Refining a minibinder against a putative DNA-binding protein

The target is a putative DNA-binding protein from Alphaproteobacteria, or possibly one domain of it.

Target sequence: MPRRQPDALDRLIGRNIRQQRLKRGLSQTELADAIGIRFQQLQKYEKAKNRITASRLYLIARRLDVPFEVMFEG

Starting binder sequence: DLVALIEGAVDSFEELLESDSGLSPREVREIYESLLRWMERHRSEATEPLIRRLKRLYRRYEEAERRERRRRR

A model of the two together, with the target as the first chain:
């Protein structure tokens, strides 16, 4: 039986995106603009309301200048 | 919990490989290597099959990429 808690990874990633964004002093709008998405989409990623694709997450990590695996560290 | 997180990450990588992500082979390799580094730090009897699955996915991708590069127009 598959687990019915699909958001655990999304929550970890969302927290890491937010932490790294704030560390760089970026607003959600500024980061979203830099990676070519709507700010509401980024907001949903940070709050784990939407799943983020690995490719989109890679673009975020590059823009924030962090190794990709940082997004999975808790 | 950790096993579920790792499984989710491997599932996401599989989806990336099956979709047209627009990423270069080099970028795909960077994602793979990052995931592998993270998963190796959490290696256990429970996570070992997931590490093997990740490696299989990437090896399959590499072979397909070699085939595409040899394909002539």
């Amino acid at each position: 039986m598959p687990r019915r808690q699909p958001d655990a990874l999304d929550r970890l990633i969302g927290r890491n995106i937010r932490q790294q964004r704030l560390k760089r002093g970026l607003s959600q709008t500024e980061l979203a603009d830099a990676i070519g998405i709507r700010f509401q989409q980024l907001q949903k990623y940070e709050k784990a309301k939407n799943r983020i694709t690995a490719s989109r997450l890679y673009l975020i990590a590059r823009r924030l200048d962090v190794p990709f695996e940082v997004m999975f560290e808790g | 919990d950790l096993v579920a997180l790792i499984e989710g990450a491997v599932d996401s990588f599989e989806e990336l490989l099956e979709s047209d992500s627009g990423l270069s082979p080099r970028e795909v390799r960077e994602i793979y290597e990052s995931l592998l580094r993270w998963m190796e730090r959490h290696r256990s009897e429970a996570t070992e099959p997931l590490i093997r699955r990740l490696k299989r996915l990437y090896r399959r991708y590499e072979e397909a990429e070699r085939r595409e590069r040899r394909r002539r127009r």

Every complex described here is a computed model, and every binding outcome is a prediction rather than a measurement.

Variant 1. A9M+S34H is predicted to bind more weakly than the starting design, which remains the incumbent. Binder Ala9, in helix 1, rests against target Phe72, while Ser34, in helix 2, lies against target Phe68 and Glu69 and hydrogen-bonds to the latter. The variant cannot be placed reliably on the target. Both substitutions enlarge a small side chain, so crowding at either site is a plausible cause.

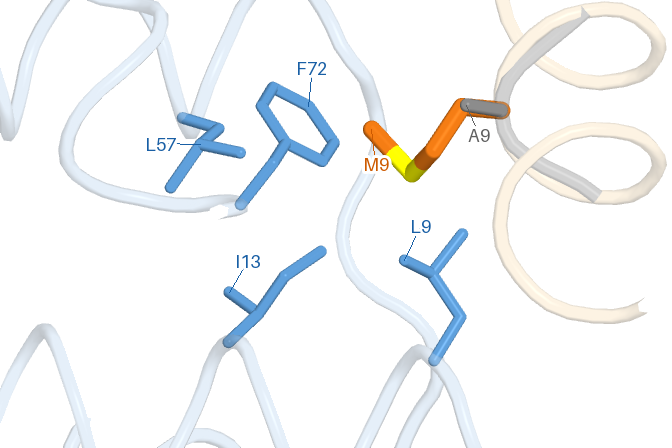
A9M laid onto the earlier design's pose, with the old side chain in gray, the new one in orange, and target Leu9, Ile13, Leu57 and Phe72 in blue. Dashes in these pictures mark polar contacts in a single prediction; only those that persist from model to model count as bonds in the text.

Variant 2. With L23A+I31E, the modelled interaction gets much weaker. In the incumbent, the binder's loop residue Leu23 touches target Ser55, and Ile31 packs against target Tyr58 and Phe68. No dependable binding mode emerges for the variant. Burying a carboxylate against two aromatic rings is probably costly, although shortening Leu23 may also contribute.

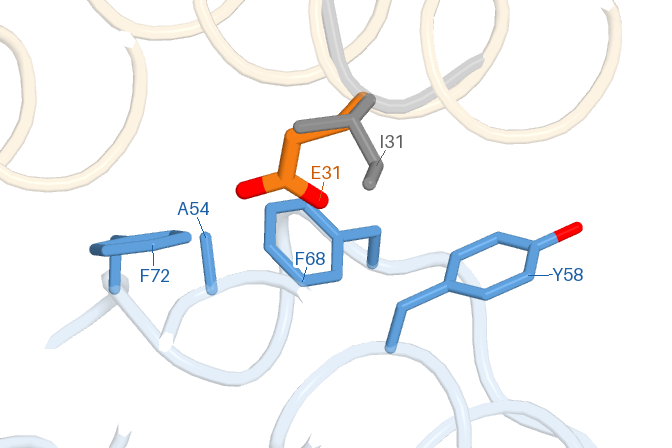
I31E superimposed on the earlier design's pose, with target Ala54, Tyr58, Phe68 and Phe72.

Variant 3. I31L+S34Y is predicted to bind far more weakly. Binder Ile31 and Ser34 both contact target Phe68, and where their replacements sit is uncertain. Leucine keeps the hydrophobicity of isoleucine but branches at a different carbon, while tyrosine carries its hydroxyl much farther out than serine does. Either change of shape could spoil the fit.

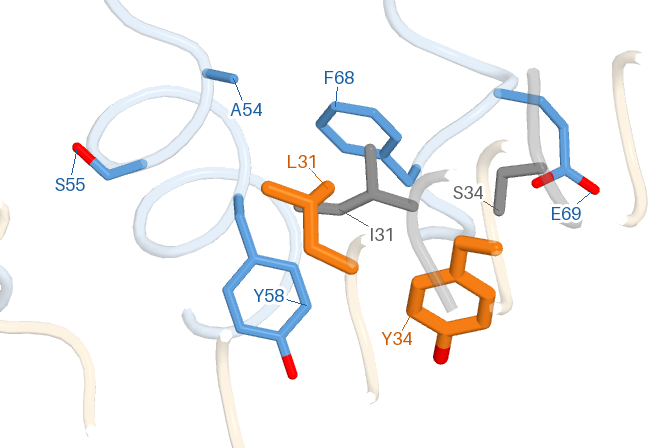
I31L+S34Y beside target Ala54, Ser55, Tyr58, Phe68 and Glu69.

Variant 4. L35E+R41Y makes the modelled interaction much weaker. Binder Leu35 lies against target Phe68 and Phe72, and Arg41 forms a salt bridge with target Glu73. The variant has no well-defined complex. It puts a charge at a hydrophobic contact and removes one from an ion pair, two likely penalties that cannot be separated here.

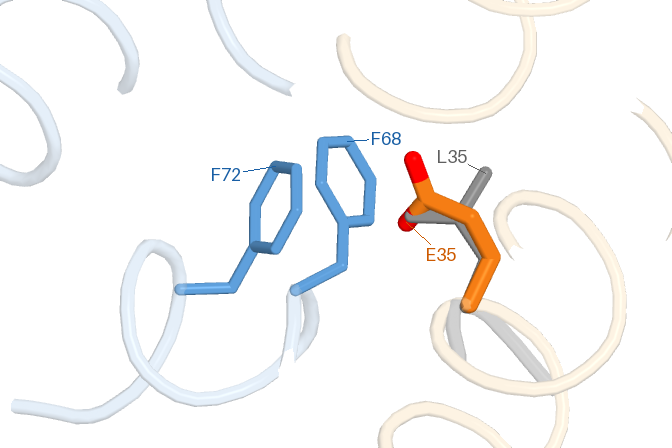
L35E laid onto the earlier design's pose, next to target Phe68 and Phe72.

Variant 5. L23H is predicted to bind more weakly. The binder's leucine leans on target Ser55, whereas the histidine version cannot be positioned with confidence. This single substitution shows that the loop position matters in the model, perhaps because an aliphatic side chain fits there better than a flat, polar ring.

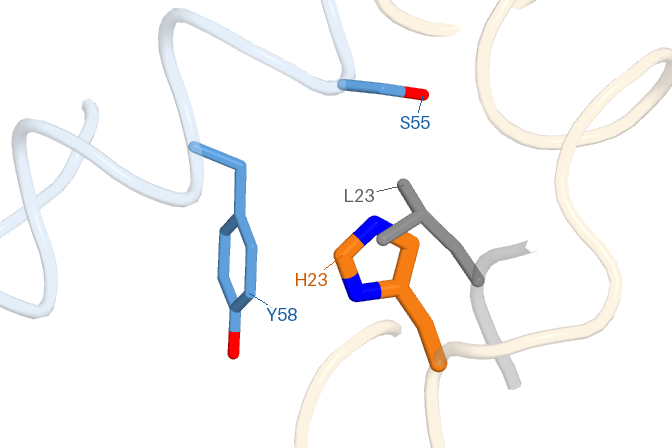
L23H with target Ser55 and Tyr58.

Variant 6. With E48A+R73Q, the modelled interaction gets stronger. Neither binder position 48, in helix 3, nor position 73, at the C-terminus, holds a steady contact with the target before or after, so the contacts do not explain the gain. Alanine might help stabilize the helix, but neither substitution is tested alone. Both are carried forward in the new incumbent.

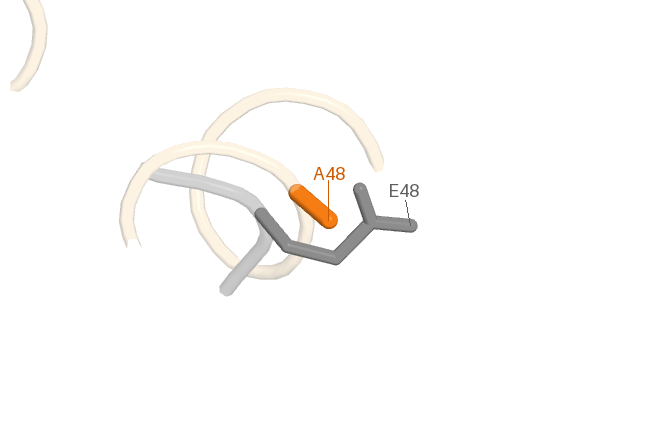
E48A, with no target residue close enough to be drawn.

Variant 7. E15Y is predicted to bind much more weakly than the new incumbent. In that design, Glu15 on binder helix 1 forms a salt bridge with Arg51 in a target loop. Tyrosine is both uncharged and bulkier, and it leaves the binder's placement uncertain. Either property could be responsible.

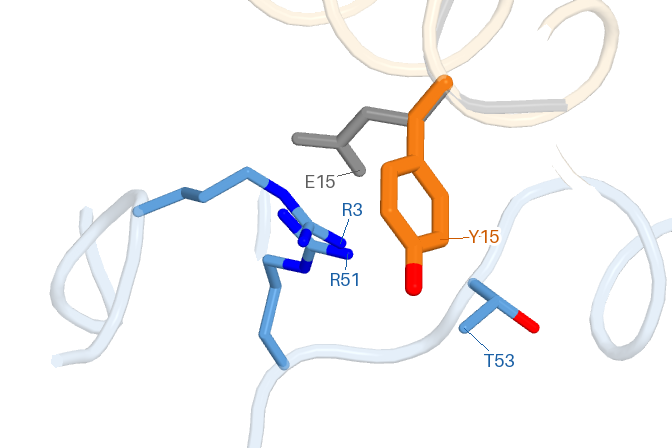
E15Y overlaid on the earlier design's pose, with target Arg3, Arg51 and Thr53.

Variant 8. For E15K+R37G, the modelled interaction is far weaker. Two salt bridges are at stake, from binder Glu15 to target Arg51 and from binder Arg37 to target Glu69, and the variant yields no trustworthy complex. Lysine would be expected to repel Arg51, while glycine gives up an ion pair and may loosen helix 2.

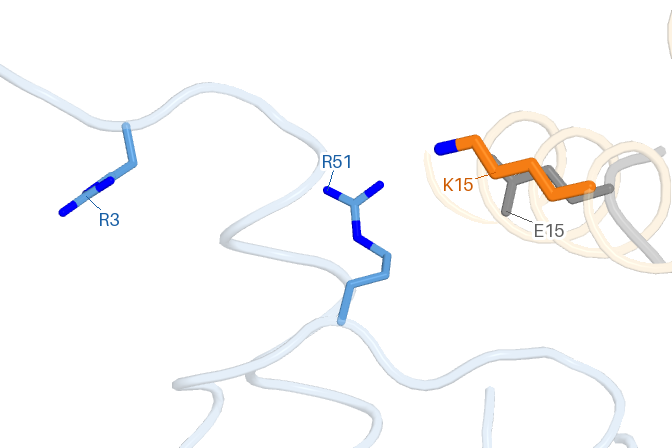
E15K near target Arg3 and Arg51.

Variant 9. E15A is predicted to bind much more weakly. Alanine cannot replace the binder's salt bridge to target Arg51, and the binding geometry is again unresolved. Because alanine is small and favors helices, neither crowding nor helix disruption is a likely explanation. The missing carboxylate becomes the main suspect.

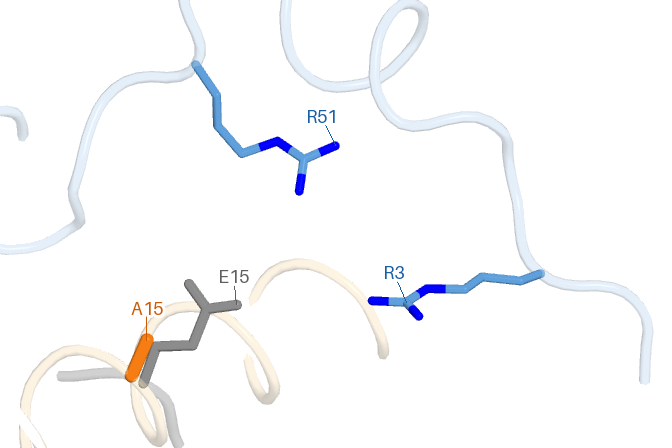
E15A with target Arg3 and Arg51.

Variant 10. E15T leaves the modelled interaction much weaker. Threonine offers a hydroxyl in place of the charge that pairs with target Arg51, and no reliable arrangement is found. Polarity alone appears insufficient. Taken together, the variants at binder position 15 suggest a need for glutamate's negative charge, and perhaps also its reach.

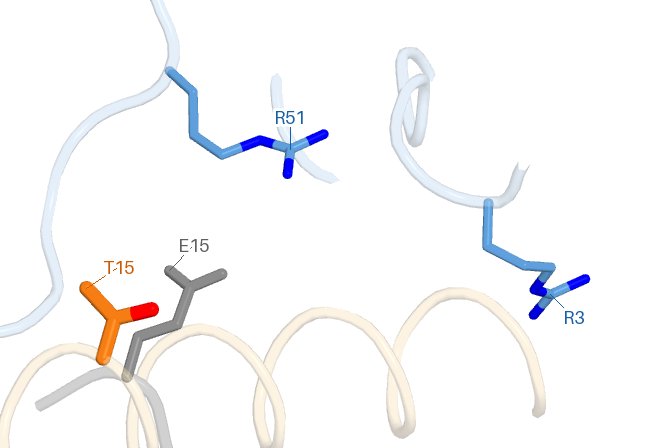
E15T alongside target Arg3 and Arg51.

Variant 11. L2I+R26A is predicted to bind much more tightly. Binder positions 2, in helix 1, and 26, in helix 2, make no persistent target contact in either design. The benefit may be indirect, through the binder's fold or charge distribution, but the contacts give no explanation. Both substitutions join E48A+R73Q in the incumbent.

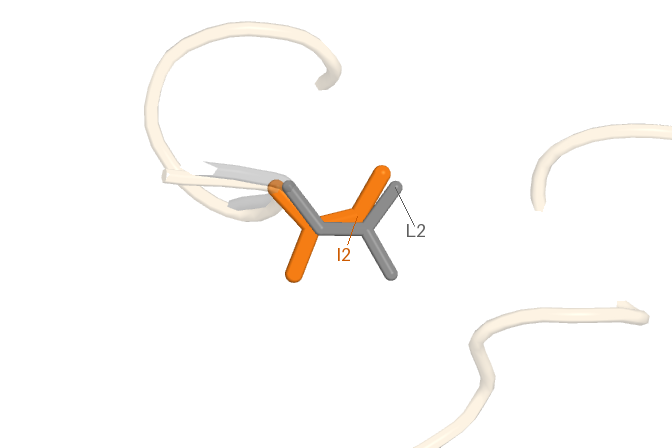
L2I, with no target residue near enough to appear.

Variant 12. With I31L+S34Q, the modelled interaction gets much weaker. Binder Leu31 still meets target Tyr58 and Phe68, but Gln34 trades serine's packing and its hydrogen bond to target Glu69 for a hydrogen bond to the Phe68 backbone. The binder shifts: its Trp38 and Arg41 gain contacts with Glu69, while its Leu5 leaves target Ala8, Leu9 and Leu12. The new contacts on helix 2 apparently do not repay the hydrophobic packing lost on helix 1.

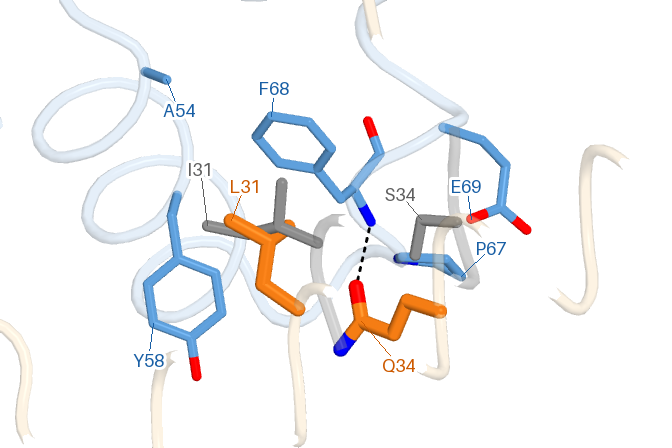
I31L+S34Q with target Ala54, Tyr58, Pro67, Phe68 and Glu69.

Variant 13. E15V+L35E is predicted to bind far more weakly. Valine cannot form the salt bridge to target Arg51, and glutamate replaces a leucine that rests on target Phe68 and Phe72. The resulting complex is too uncertain to interpret. Losing binder Glu15 is damaging by itself in earlier variants, so this pair says little about position 35 alone.

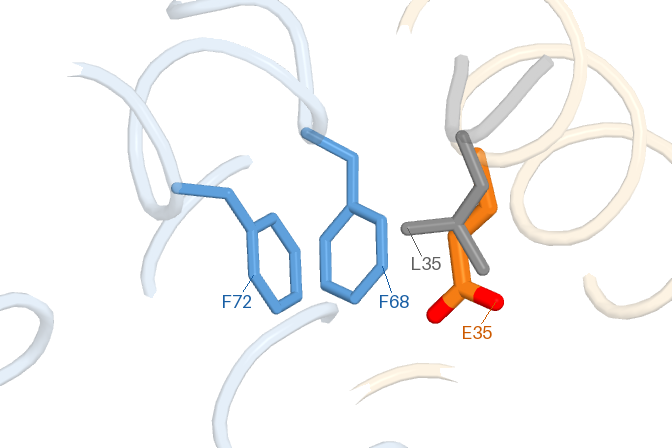
L35E beside target Phe68 and Phe72.

Variant 14. G8A makes the modelled interaction much weaker. Gly8, in binder helix 1, only grazes target Leu9, and alanine does the same, so the contacts do not account for the loss. One possibility is that even a methyl group hinders the close approach of the helix.

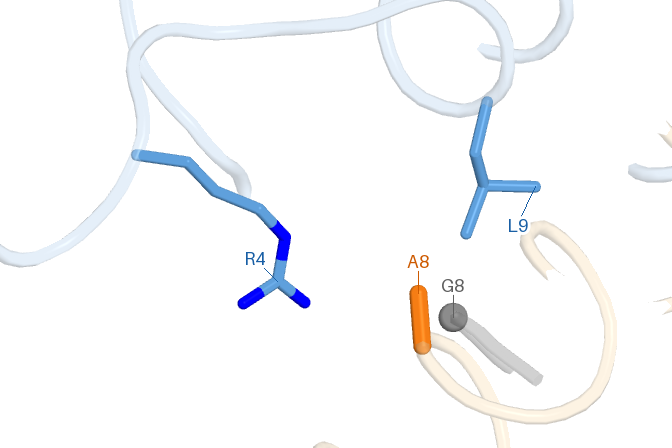
G8A near target Arg4 and Leu9.

Variant 15. S12M is predicted to bind much more tightly. Ser12, in binder helix 1, makes only glancing contact with target Arg3, Arg51 and Ala54, whereas methionine packs against Ala54. Its long, flexible, nonpolar side chain probably fills space that serine leaves empty. S12M is added to the incumbent.

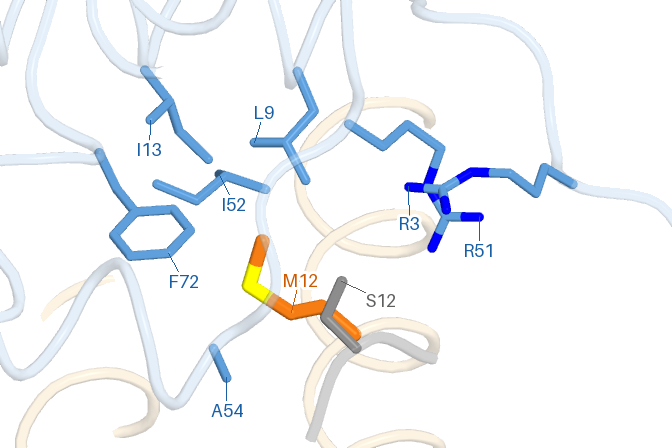
S12M among target Arg3, Leu9, Ile13, Arg51, Ile52, Ala54 and Phe72.

Variant 16. S21H leaves the modelled interaction essentially unchanged. Both serine and histidine at this binder loop position merely brush target Ser55. The site seems peripheral enough to accept a ring without profiting from it, and the incumbent keeps Ser21.

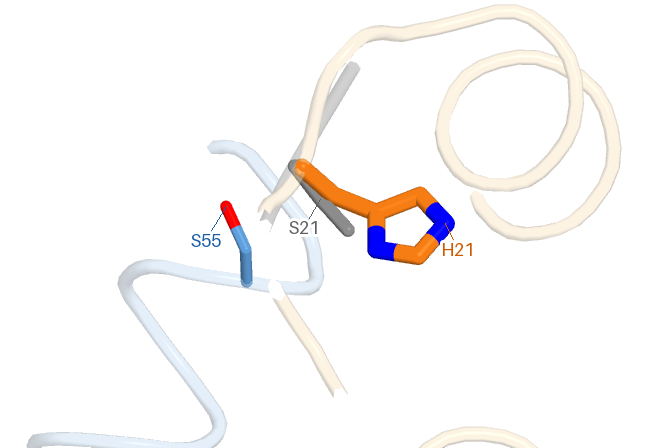
S21H next to target Ser55.

Variant 17. E30F+S34M is predicted to bind far more weakly. On binder helix 2, Phe30 still lies against target Tyr58 but lacks the hydrogen bond that Glu30 makes to it. Met34 touches target Glu69, without serine's hydrogen bond or its contact with target Phe68. Nonpolar bulk seems a poor exchange for these interactions, although each substitution's share is unknown.

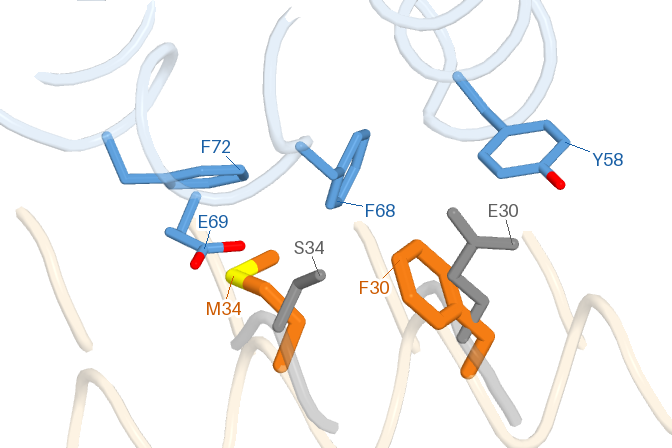
E30F+S34M with target Tyr58, Phe68, Glu69 and Phe72.

Variant 18. With S34A+L35M, predicted binding stays about the same, and the incumbent is retained. Binder Ala34 still packs against target Phe68 and Glu69, and Met35 keeps leucine's contacts with target Phe68 and Phe72. The hydrogen bond to Glu69 disappears at no evident net cost. Unless Met35 compensates for it, small size may matter more at position 34 than the hydroxyl does.

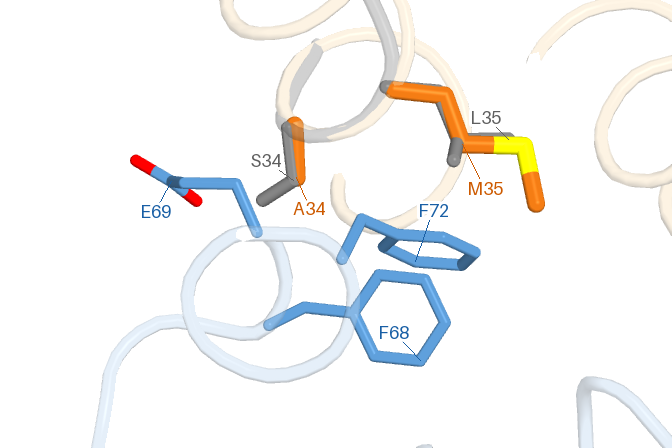
S34A+L35M beside target Phe68, Glu69 and Phe72.

The best design overall is variant 15, which carries L2I+S12M+R26A+E48A+R73Q and is predicted to bind much more tightly than the starting design, with a confidently modelled interface.

Final binder sequence: DIVALIEGAVDMFEELLESDSGLSPAEVREIYESLLRWMERHRSEATAPLIRRLKRLYRRYEEAERRERRRRQ

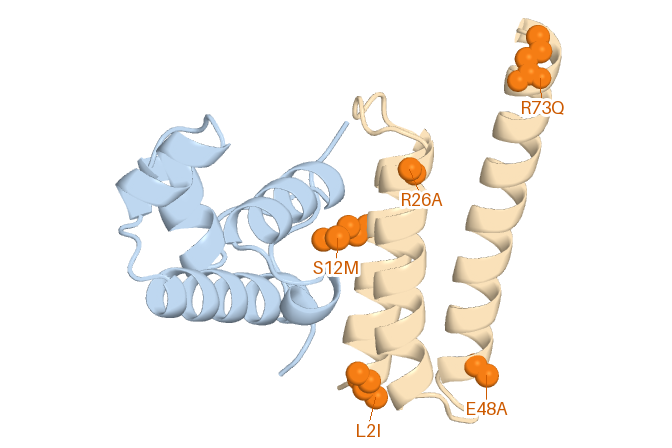
The whole final complex, with the target in pale blue, the binder in pale orange, and the side chains that differ from the start as orange spheres.

Against this target, the predictions favor a hydrophobic face built mainly from two helices. On binder helix 1, Leu5 covers target Ala8, Leu9 and Leu12, Ala9 meets target Phe72, and Met12 and Leu16 converge on target Ala54. The long nonpolar side chain at position 12 is the only gain traced to a single substitution. Binder Leu23 in the loop, with Ile31, Leu35 and Trp38 on helix 2, supplies nonpolar surface for the target's aromatic Tyr58, Phe68 and Phe72.

Around this face, the models favor complementary charges. The clearest case is binder Glu15 opposite target Arg51. The final design also pairs binder Glu27, Arg37 and Arg41 with target Arg62, Glu69 and Glu73, respectively, and binder Glu30 hydrogen-bonds to target Tyr58, though none of these is tested alone.

The predictions also favor keeping certain binder positions small: glycine at 8 and, on the evidence of paired substitutions, alanine at 9 and serine or alanine at 34. They argue against replacing Glu15, putting histidine at 23, or introducing charge at 31 or 35, and even leucine at 31 appears only in variants modelled as much weaker. Positions away from the interface remain worth exploring, since two of the three predicted gains arise there.